# Reading a nanobody interface on a hemerythrin domain, mutation by mutation

The target is a hemerythrin domain-containing protein from Anaeromyxobacter, and the sequence shown may be one domain of it. The binder is a nanobody of 112 residues. Both are numbered sequentially along the chains shown, so the nanobody positions do not follow an antibody numbering scheme.

Target: MQTHTGTRSLAEEAVAVLLECHGRLRSFIELADRLAVAGAMGAEEVARAAAGIRQYFAEALPLHAQDEEESVLPRLAGRDRQVDAALVTMHRDHAGHALAVSHVLAVCSELVASPGRREELAPALIAAVATLREHFSHHLVLEEEVIFPALRTLLGDGARADIARELRARRDHSSR

Starting nanobody: EVQLVESGGGLVQAGGSLRLSCVASGIITDDTRLAWYRQPPGNERDWVATIHLDRLTYADSVKGRFTVSRDNAKNTLYLQMNSLEPEDTATYYCWDFEERIWGQGTLVTVSS

Modelled complex:
């Protein structure tokens, strides 16, 4: 084992990876918005964007929620009353993810199959993006302002390194 | 209010086994999120294992050696600890995520 990181320590990696996941979530919400409102897009570009959005919300988002539920939450629980209250809200929000993403998944599945329907489906996609923003905006801010800072203030380097290893492990099966 | 009481701790030799129990005063179901934690002497409390519905998760340090389970009819959470090592010496606590309560703990000492 050479070093635990290339550019940052393994303990520092846990928070950075979680923040990068939030950046990706925001980027895919923005991509869905651009797909709905763009003036001109070729059929291949529409299908590719829709497939990417679908894959992110159906596959990558659940892994990120698993990071928070199975690696972060159990290590922070019981250390601070205000953080514990935030963890309850986080858990409740995660239970709502499938419903919140259902419309964008349905519209993007149609666009993968029939990219020429983008203009017809734009109103449905606009509504789906509004649902995503309503569901995720407060959720991400809660995590970034309360939960992720608590990883640095309440946990030692060893616990954060363990979180980072678990996050890597959840994704390594698809790389191997 | 809900209370949690751990038991089953004691002195055991390295390589040995021990089963811990945590009895809840309230009703537990498959949907109740419950976990084991441990606090080694002079160190912070560390997460060990969580059970919720059909999902069992473990810290890497105990995977393959420890098994969490529950008996809802007895309102009891269990931790089966096998292949114990001196590094497993700690006070073990159970935690209910919804009620946000700790038990009083049970001491496990693993001698070499």
């Amino acid at each position: 084992m050479q070093t635990h990181t290339g550019t940052r320590s393994l303990a520092e990696e846990a928070v950075a990876v979680l923040l990068e996941c939030h950046g990706r979530l925001r980027s895919f919400i923005e991509l869905a918005d651009r797909l709905a409102v763009a003036g001109a897009m070729g059929a291949e570009e529409v299908a590719r964007a829709a497939a990417g959005i679908r894959q992110y919300f159906a596959e990558a988002l659940p892994l990120h929620a698993q990071d928070e539920e199975e690696s972060v939450l159990p290590r922070l629980a019981g250390r601070d009353r205000q953080v514990d209250a935030a963890l309850v809200t986080m858990h409740r929000d995660h239970a709502g993810h499938a419903l919140a993403v259902s419309h964008v998944l349905a519209v993007c599945s149609e666009l993968v199959a029939s990219p020429g329907r983008r203009e017809e489906l734009a109103p449905a996609l606009i509504a789906a993006v509004a649902t995503l923003r309503e569901h995720f905006s407060h959720h991400l801010v809660l995590e970034e302002e309360v939960i992720f800072p608590a990883l640095r203030t309440l946990l030692g380097d060893g616990a954060r390194a363990d979180i980072a290893r678990e996050l890597r492990a959840r994704r390594d099966h698809s790389s191997r | 209010e809900v209370q949690l009481v751990e038991s089953g701790g004691g002195l055991v030799q390295a390589g040995g086994s021990l089963r811990l129990s945590c009895v809840a005063s309230g009703i537990i179901t498959d949907d109740t999120r419950l976990a084991w934690y441990r606090q080694p002497p002079g160190n912070e409390r560390d997460w060990v294992a969580t059970i919720h519905l059909d999902r069992l998760t473990y810290a890497d340090s105990v995977k393959g050696r420890f098994t969490v389970s529950r008996d809802n009819a007895k309102n009891t959470l269990y931790l089966q600890m096998n292949s114990l090592e001196p590094e497993d010496t700690a006070t073990y606590y159970c935690w209910d995520f919804e009620e946000r309560i700790w038990g009083q703990g049970t001491l496990v000492t693993v001698s070499s």

Every structure and every binding effect described here was computed, not measured, and whether any of these designs binds in reality is unknown.

The site is mostly helical. Target residues Q66, E69, E70, L73, P74 and R75 form one stretch, D84, L87, V88, H91 and R92 form another, and the loop residues A77, G78 and R79 lie between them in sequence. E166 sits at the edge. The surface therefore mixes a greasy patch (L73, P74, A77, L87, V88) with acidic residues (E69, E70, D84) and basic ones (R75, R79, R92).

In the starting model, CDR3 covered much of the greasy patch: F97 lay against L73, P74 and A77, W95 against A77 and G78, and R100 against D84 and V88. In CDR1, R33 touched H91. In CDR2, R55 formed a salt bridge with E70, while T57 rested on the same residue. The framework contributed too: Y37 and W47 met P74, and E44 paired with R79. One awkward feature was D60, which sat close to E166, a residue of like charge.

## 1. R55D

The first mutation, R55D in CDR2, was predicted to weaken binding greatly, so R55 stayed. R55 had formed a salt bridge with the target's E70. With D55, the model no longer settled on a reliable placement of the nanobody, so there are no new contacts to interpret. The likely reason is charge: aspartate puts a negative group where a positive one had faced a glutamate.

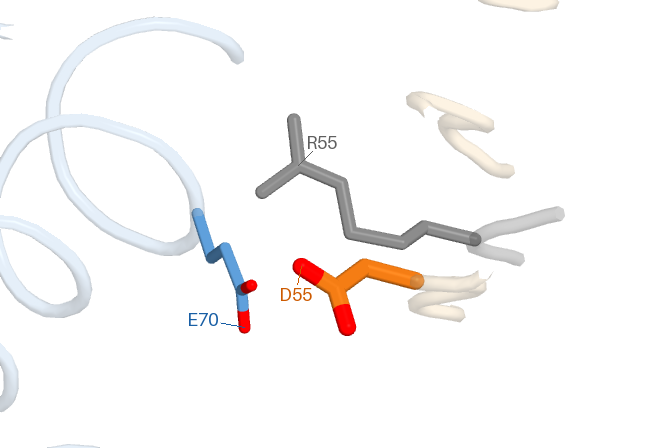
Close-up of R55D with target residue E70; the old side chain is gray, the new one orange and the target blue. Here and below, any dashes link polar atoms that lie close in one sampled model; the description keeps to bonds found in a majority of the models.

## 2. R100S

R100S, in CDR3, came out behind in the prediction, and the working design was unchanged. R100 had lain against the target's D84 and V88, whereas S100 held no steady contact. Elsewhere, R33 left H91 and gained a salt bridge with E69 and a hydrogen bond to its backbone. F97 picked up L87 but lost P74 and A77. Serine is probably too short to replace what arginine covered here, and the new contacts of R33 did not make up the difference.

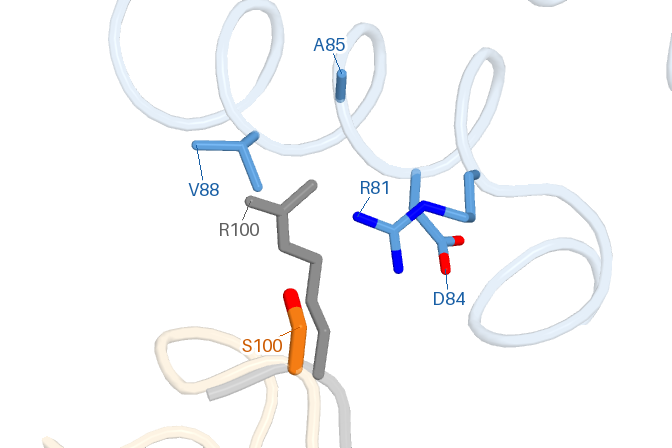
Close-up of R100S with target residues R81, D84, A85 and V88.

## 3. R100Y

At the same position, R100Y finished about level with the working design in the prediction and was not carried forward. Y100 rested on D84 and V88, just as R100 had. R33 again exchanged its contact with H91 for a salt bridge with E69. A large aromatic side chain can apparently cover this part of the target about as well as arginine, which suggests that a positive charge is not essential at position 100.

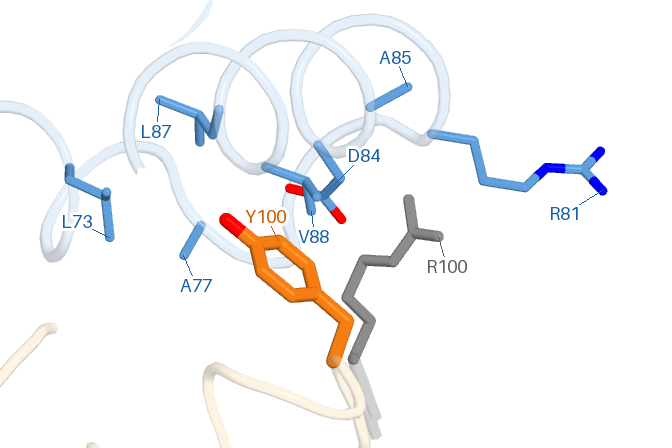
Close-up of R100Y with target residues L73, A77, R81, D84, A85, L87 and V88.

## 4. R33P

In CDR1, R33P fell far behind in the prediction, and R33 was kept. The direct contact hardly explains this, since P33 still touched H91 as R33 had, and H52 in CDR2 now packed against H91 and hydrogen-bonded to it. The losses were in the framework: the backbone hydrogen bond from R45 to R79, the contact of W47 with R75, and the uneasy closeness of D60 to E166. Proline is small and has no polar group on its side chain, which may leave it poorly suited to this spot, but that is only an inference.

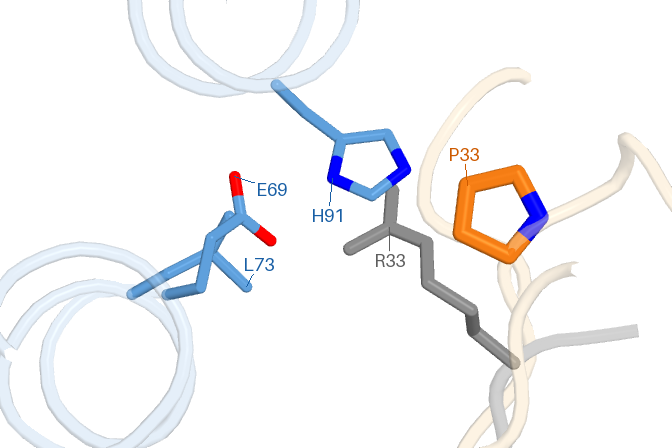
Close-up of R33P with target residues E69, L73 and H91.

## 5. R55P

R55P returned to the CDR2 arginine and was predicted to weaken binding by a wide margin, leaving the working design as it was. The salt bridge with E70 was again what stood to be lost, and again the model found no dependable placement. Proline carries no charge, so it cannot pair with the glutamate. That fits the result, though without a trustworthy complex the explanation remains tentative.

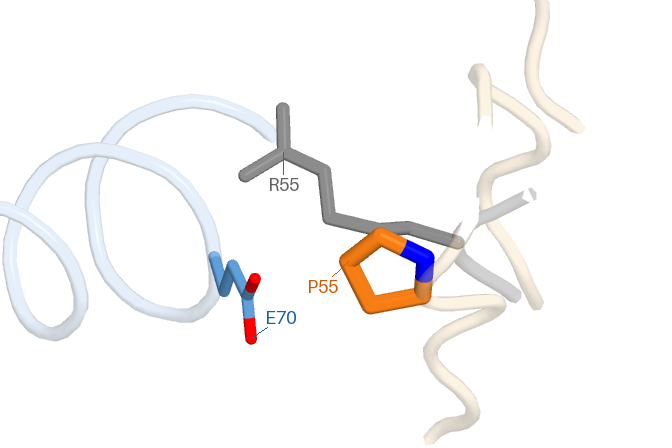
Close-up of R55P, laid onto the earlier design's pose, with target residue E70.

## 6. R100E

With R100E, the prediction dropped far below the working design, and R100 remained. The arginine's contacts with D84 and V88 gave way to a model with no reliable placement. Glutamate is long enough to reach across the surface, so size is an unlikely culprit. Its negative charge close to the target's D84 is the more probable problem.

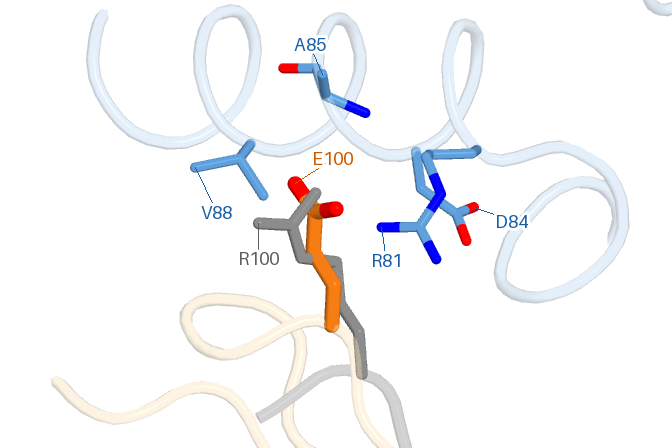
Close-up of R100E with target residues R81, D84, A85 and V88.

## 7. T50I

T50I, at the start of CDR2, came out far behind in the prediction and was not kept. T50 only grazed P74 on the target, yet the isoleucine variant had no reliable placement at all. So little contact cannot account for so large an effect. Isoleucine is bulkier than threonine and lacks its hydroxyl, and either difference might matter, perhaps within the nanobody itself.

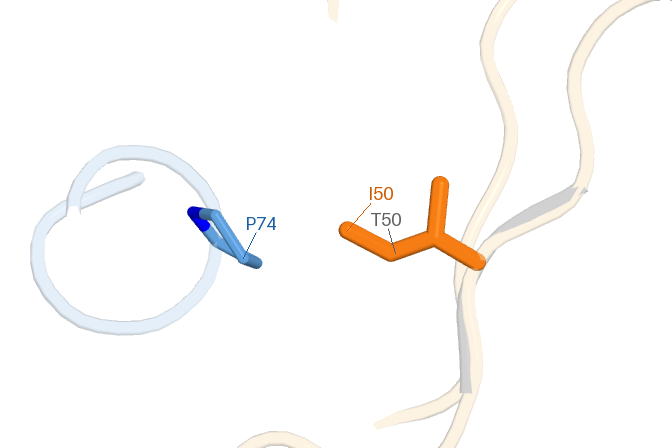
Close-up of T50I, laid onto the earlier design's pose, with target residue P74.

## 8. R100Q

R100Q was predicted to strengthen binding, and Q100 entered the working design. Q100 kept the contact with V88 but gave up D84. R33 moved from H91 to E69, forming a salt bridge and a hydrogen bond to its backbone, while F97 lost P74 and A77. D60 also came near a second acidic residue, D162.

R100S had brought the same change at R33 and the same losses at F97, yet it came out behind, so those shifts alone cannot explain the gain. Glutamine differs from serine in its reach, and a neutral polar side chain long enough to stay on V88 may be what suits this position.

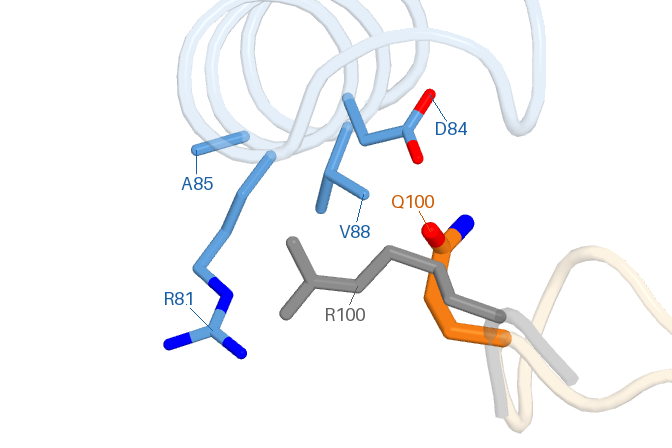
Close-up of R100Q with target residues R81, D84, A85 and V88.

## 9. T50S

Against the design carrying Q100, T50S was predicted to weaken binding, so T50 stayed. S50 brushed P74 as lightly as T50 had, and no other contact changed. The interface offers no explanation. Serine keeps the hydroxyl but lacks threonine's methyl group, so the hydroxyl alone does not seem to be enough.

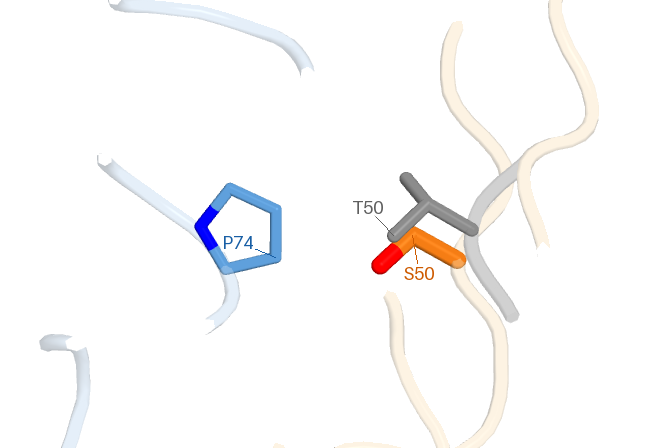
Close-up of T50S with target residue P74.

## 10. R55Y

R55Y was far behind in the prediction, and R55 was retained. The salt bridge with E70 was once more at stake, and the model once more gave no dependable placement. Tyrosine is large and can form hydrogen bonds, but it is not positively charged. Size and polarity without that charge do not appear to satisfy this acidic part of the target.

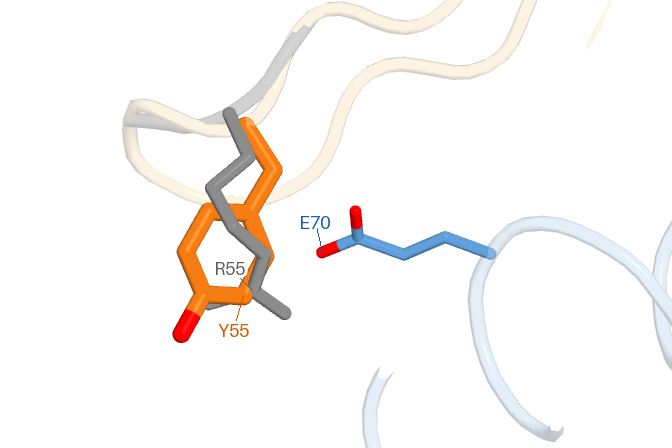
Close-up of R55Y, laid onto the earlier design's pose, with target residue E70.

## 11. R33Y

R33Y came out far ahead in the prediction and joined Q100 in the working design. R33 had been held by a salt bridge with E69, a hydrogen bond to that residue's backbone and contact with L73. Y33 gave up the salt bridge but kept the other two, and it also packed on H91. W95 gained L73, while the backbone hydrogen bond from R45 to R79 and the contact of W102 with G78 disappeared.

Tyrosine's aromatic ring probably suits the mixed surface of L73 and H91, while its hydroxyl lets it remain polar enough for the hydrogen bond. The size of the gain suggests that this was worth more than the lost charge pair.

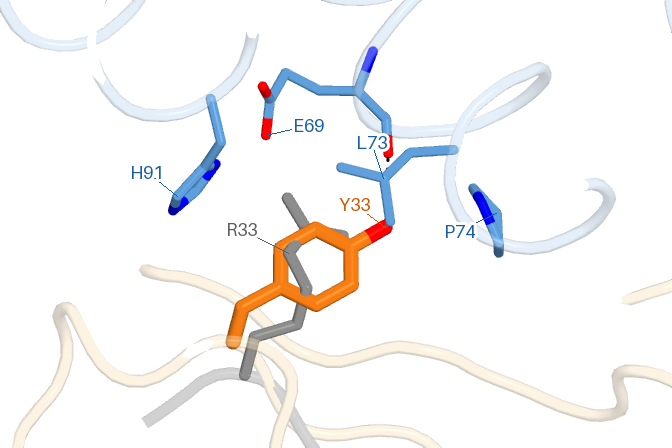
Close-up of R33Y with target residues E69, L73, P74 and H91.

## 12. E98H

E98H, in CDR3, made next to no difference in the prediction, and E98 was kept. E98 had hydrogen-bonded to H91, while H98 made no steady contact with the target. Losing that bond at so little cost suggests that it contributed little in this design.

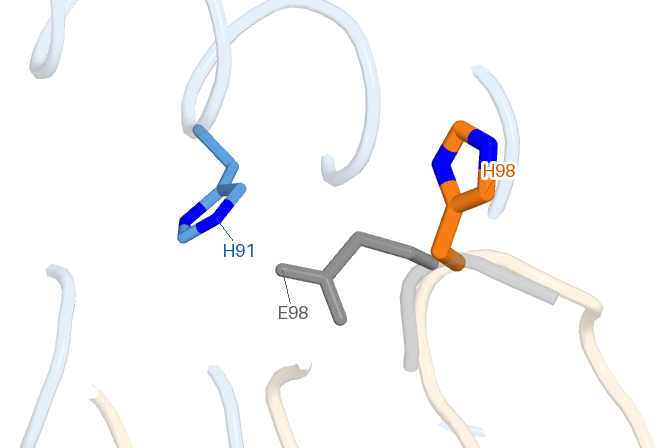
Close-up of E98H with target residue H91.

## 13. F97L

F97L was predicted to strengthen binding and was carried forward, alongside Y33 and Q100. L97 touched the same four target residues as F97: L73, L87, V88 and H91. Around it, E98 exchanged its hydrogen bond with H91 for a salt bridge with R92, Q100 regained D84, and W102 regained G78. R55 lost its packing against E70. Leucine is smaller than phenylalanine but still greasy, so it may fill this patch with less crowding.

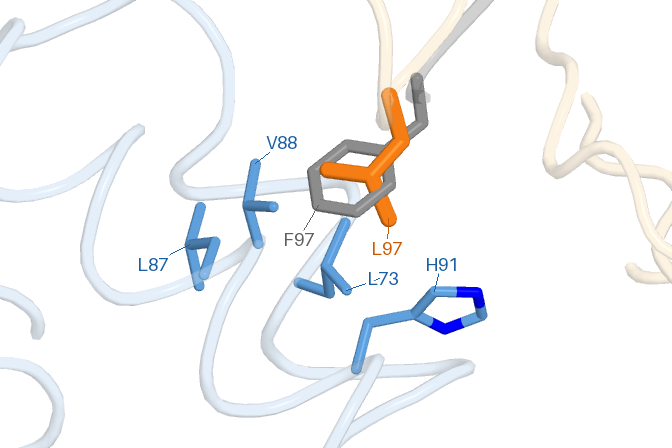
Close-up of F97L with target residues L73, L87, V88 and H91.

## 14. L97W

L97W fell far behind in the prediction, and L97 stayed. W97 kept all four of leucine's contacts and added A77, so the loss cannot be put down to a shortage of contact at this position. Its neighbors changed, however: H52 left H91, and W95 lost both L73 and A77, although R55 regained packing on E70 and E98 its hydrogen bond to H91. Tryptophan's bulk probably displaced useful neighbors.

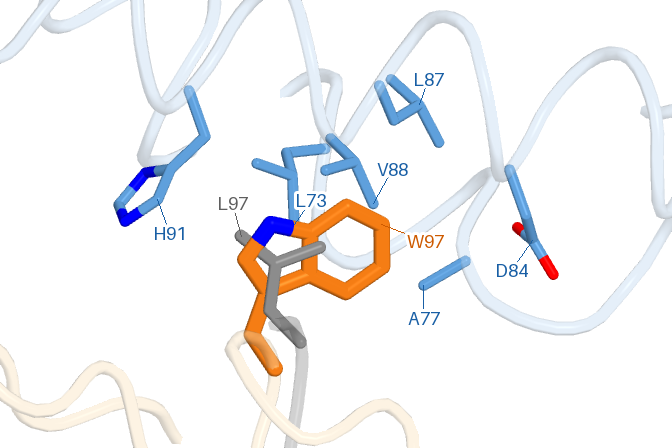
Close-up of L97W with target residues L73, A77, D84, L87, V88 and H91.

## 15. L97Y

L97Y was likewise predicted to weaken binding greatly, and the working design held. Y97 also kept leucine's contacts and added A77, along with hydrogen bonds to the backbone of L87 and V88. R55 packed on Q66 and E70. Against that, H52 lost H91, W95 lost L73, and E98 lost its salt bridge with R92. The first two losses also occurred with W97, which again points to size as the likely fault.

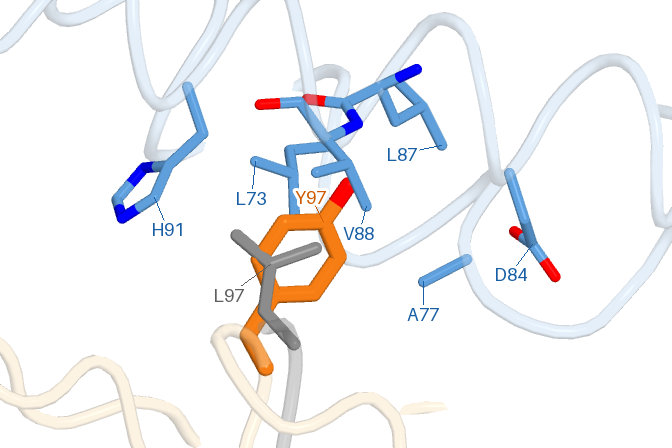
Close-up of L97Y with target residues L73, A77, D84, L87, V88 and H91.

## 16. T50A

T50A came out behind in the prediction, so T50 was kept. The faint touch on P74 was gone, and nothing else at the interface changed. Alanine has no hydroxyl, but so slight a contact is weak grounds for an explanation, and the cause remains open.

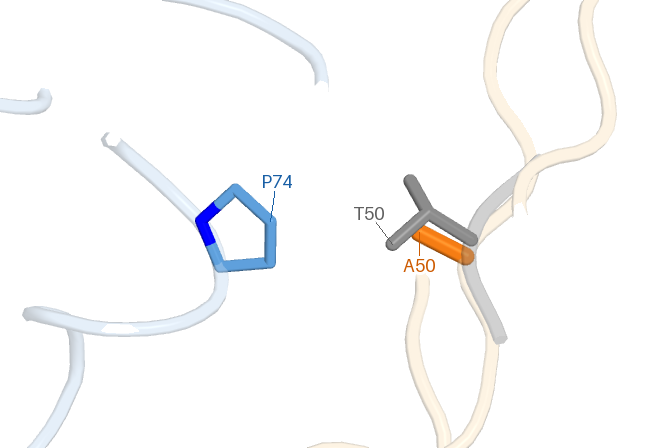
Close-up of T50A with target residue P74.

## The final design

The best design overall was the one reached with F97L. It carries R33Y, F97L and R100Q, and it came out far ahead of the starting nanobody in the prediction, with a confident modelled interface.

Final nanobody: EVQLVESGGGLVQAGGSLRLSCVASGIITDDTYLAWYRQPPGNERDWVATIHLDRLTYADSVKGRFTVSRDNAKNTLYLQMNSLEPEDTATYYCWDLEEQIWGQGTLVTVSS

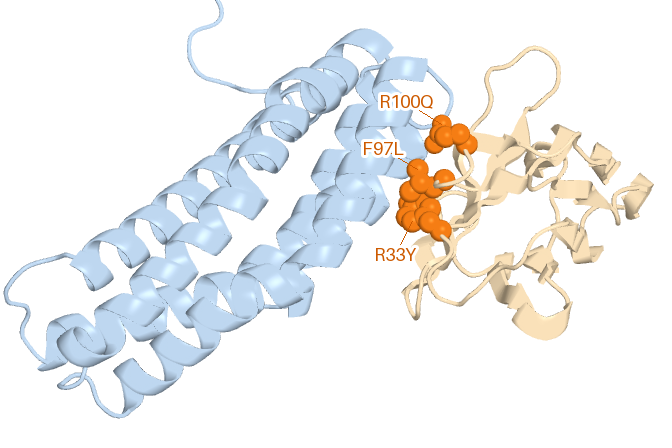
The whole final complex, with the target in pale blue, the binder in pale orange and the side chains that differ from the start as orange spheres.

## What this target wants from a binder

The predictions favor a binder that covers the greasy patch compactly and meets the acidic residues beside it with matching chemistry. Position 55 calls for a positive charge opposite E70: aspartate, proline and tyrosine all failed badly there. Position 33 favors tyrosine, which can pack on L73 and H91 while hydrogen-bonding to the backbone of E69. Arginine was workable, and proline was much worse.

Position 97 wants a greasy side chain of modest size against L73, L87, V88 and H91. Leucine was favored over phenylalanine, while tryptophan and tyrosine gained contacts yet lost badly, so more contact is not always better. Position 100 favors a neutral, polar side chain with some reach, such as glutamine. Arginine and tyrosine were about equal, serine fell short, and a negative charge near D84 is best avoided.

Position 50 is best left as threonine, although its contacts do not show why. Position 98 seems tolerant, but histidine was tried only before F97L, when E98 had not yet paired with R92. The contacts of Y37, W47 and W95 with the patch, and of E44 with R79, persist in the final model. They look worth keeping, but no mutation tested them directly. The same is true of D60, whose closeness to E166 remains an unexamined weak point.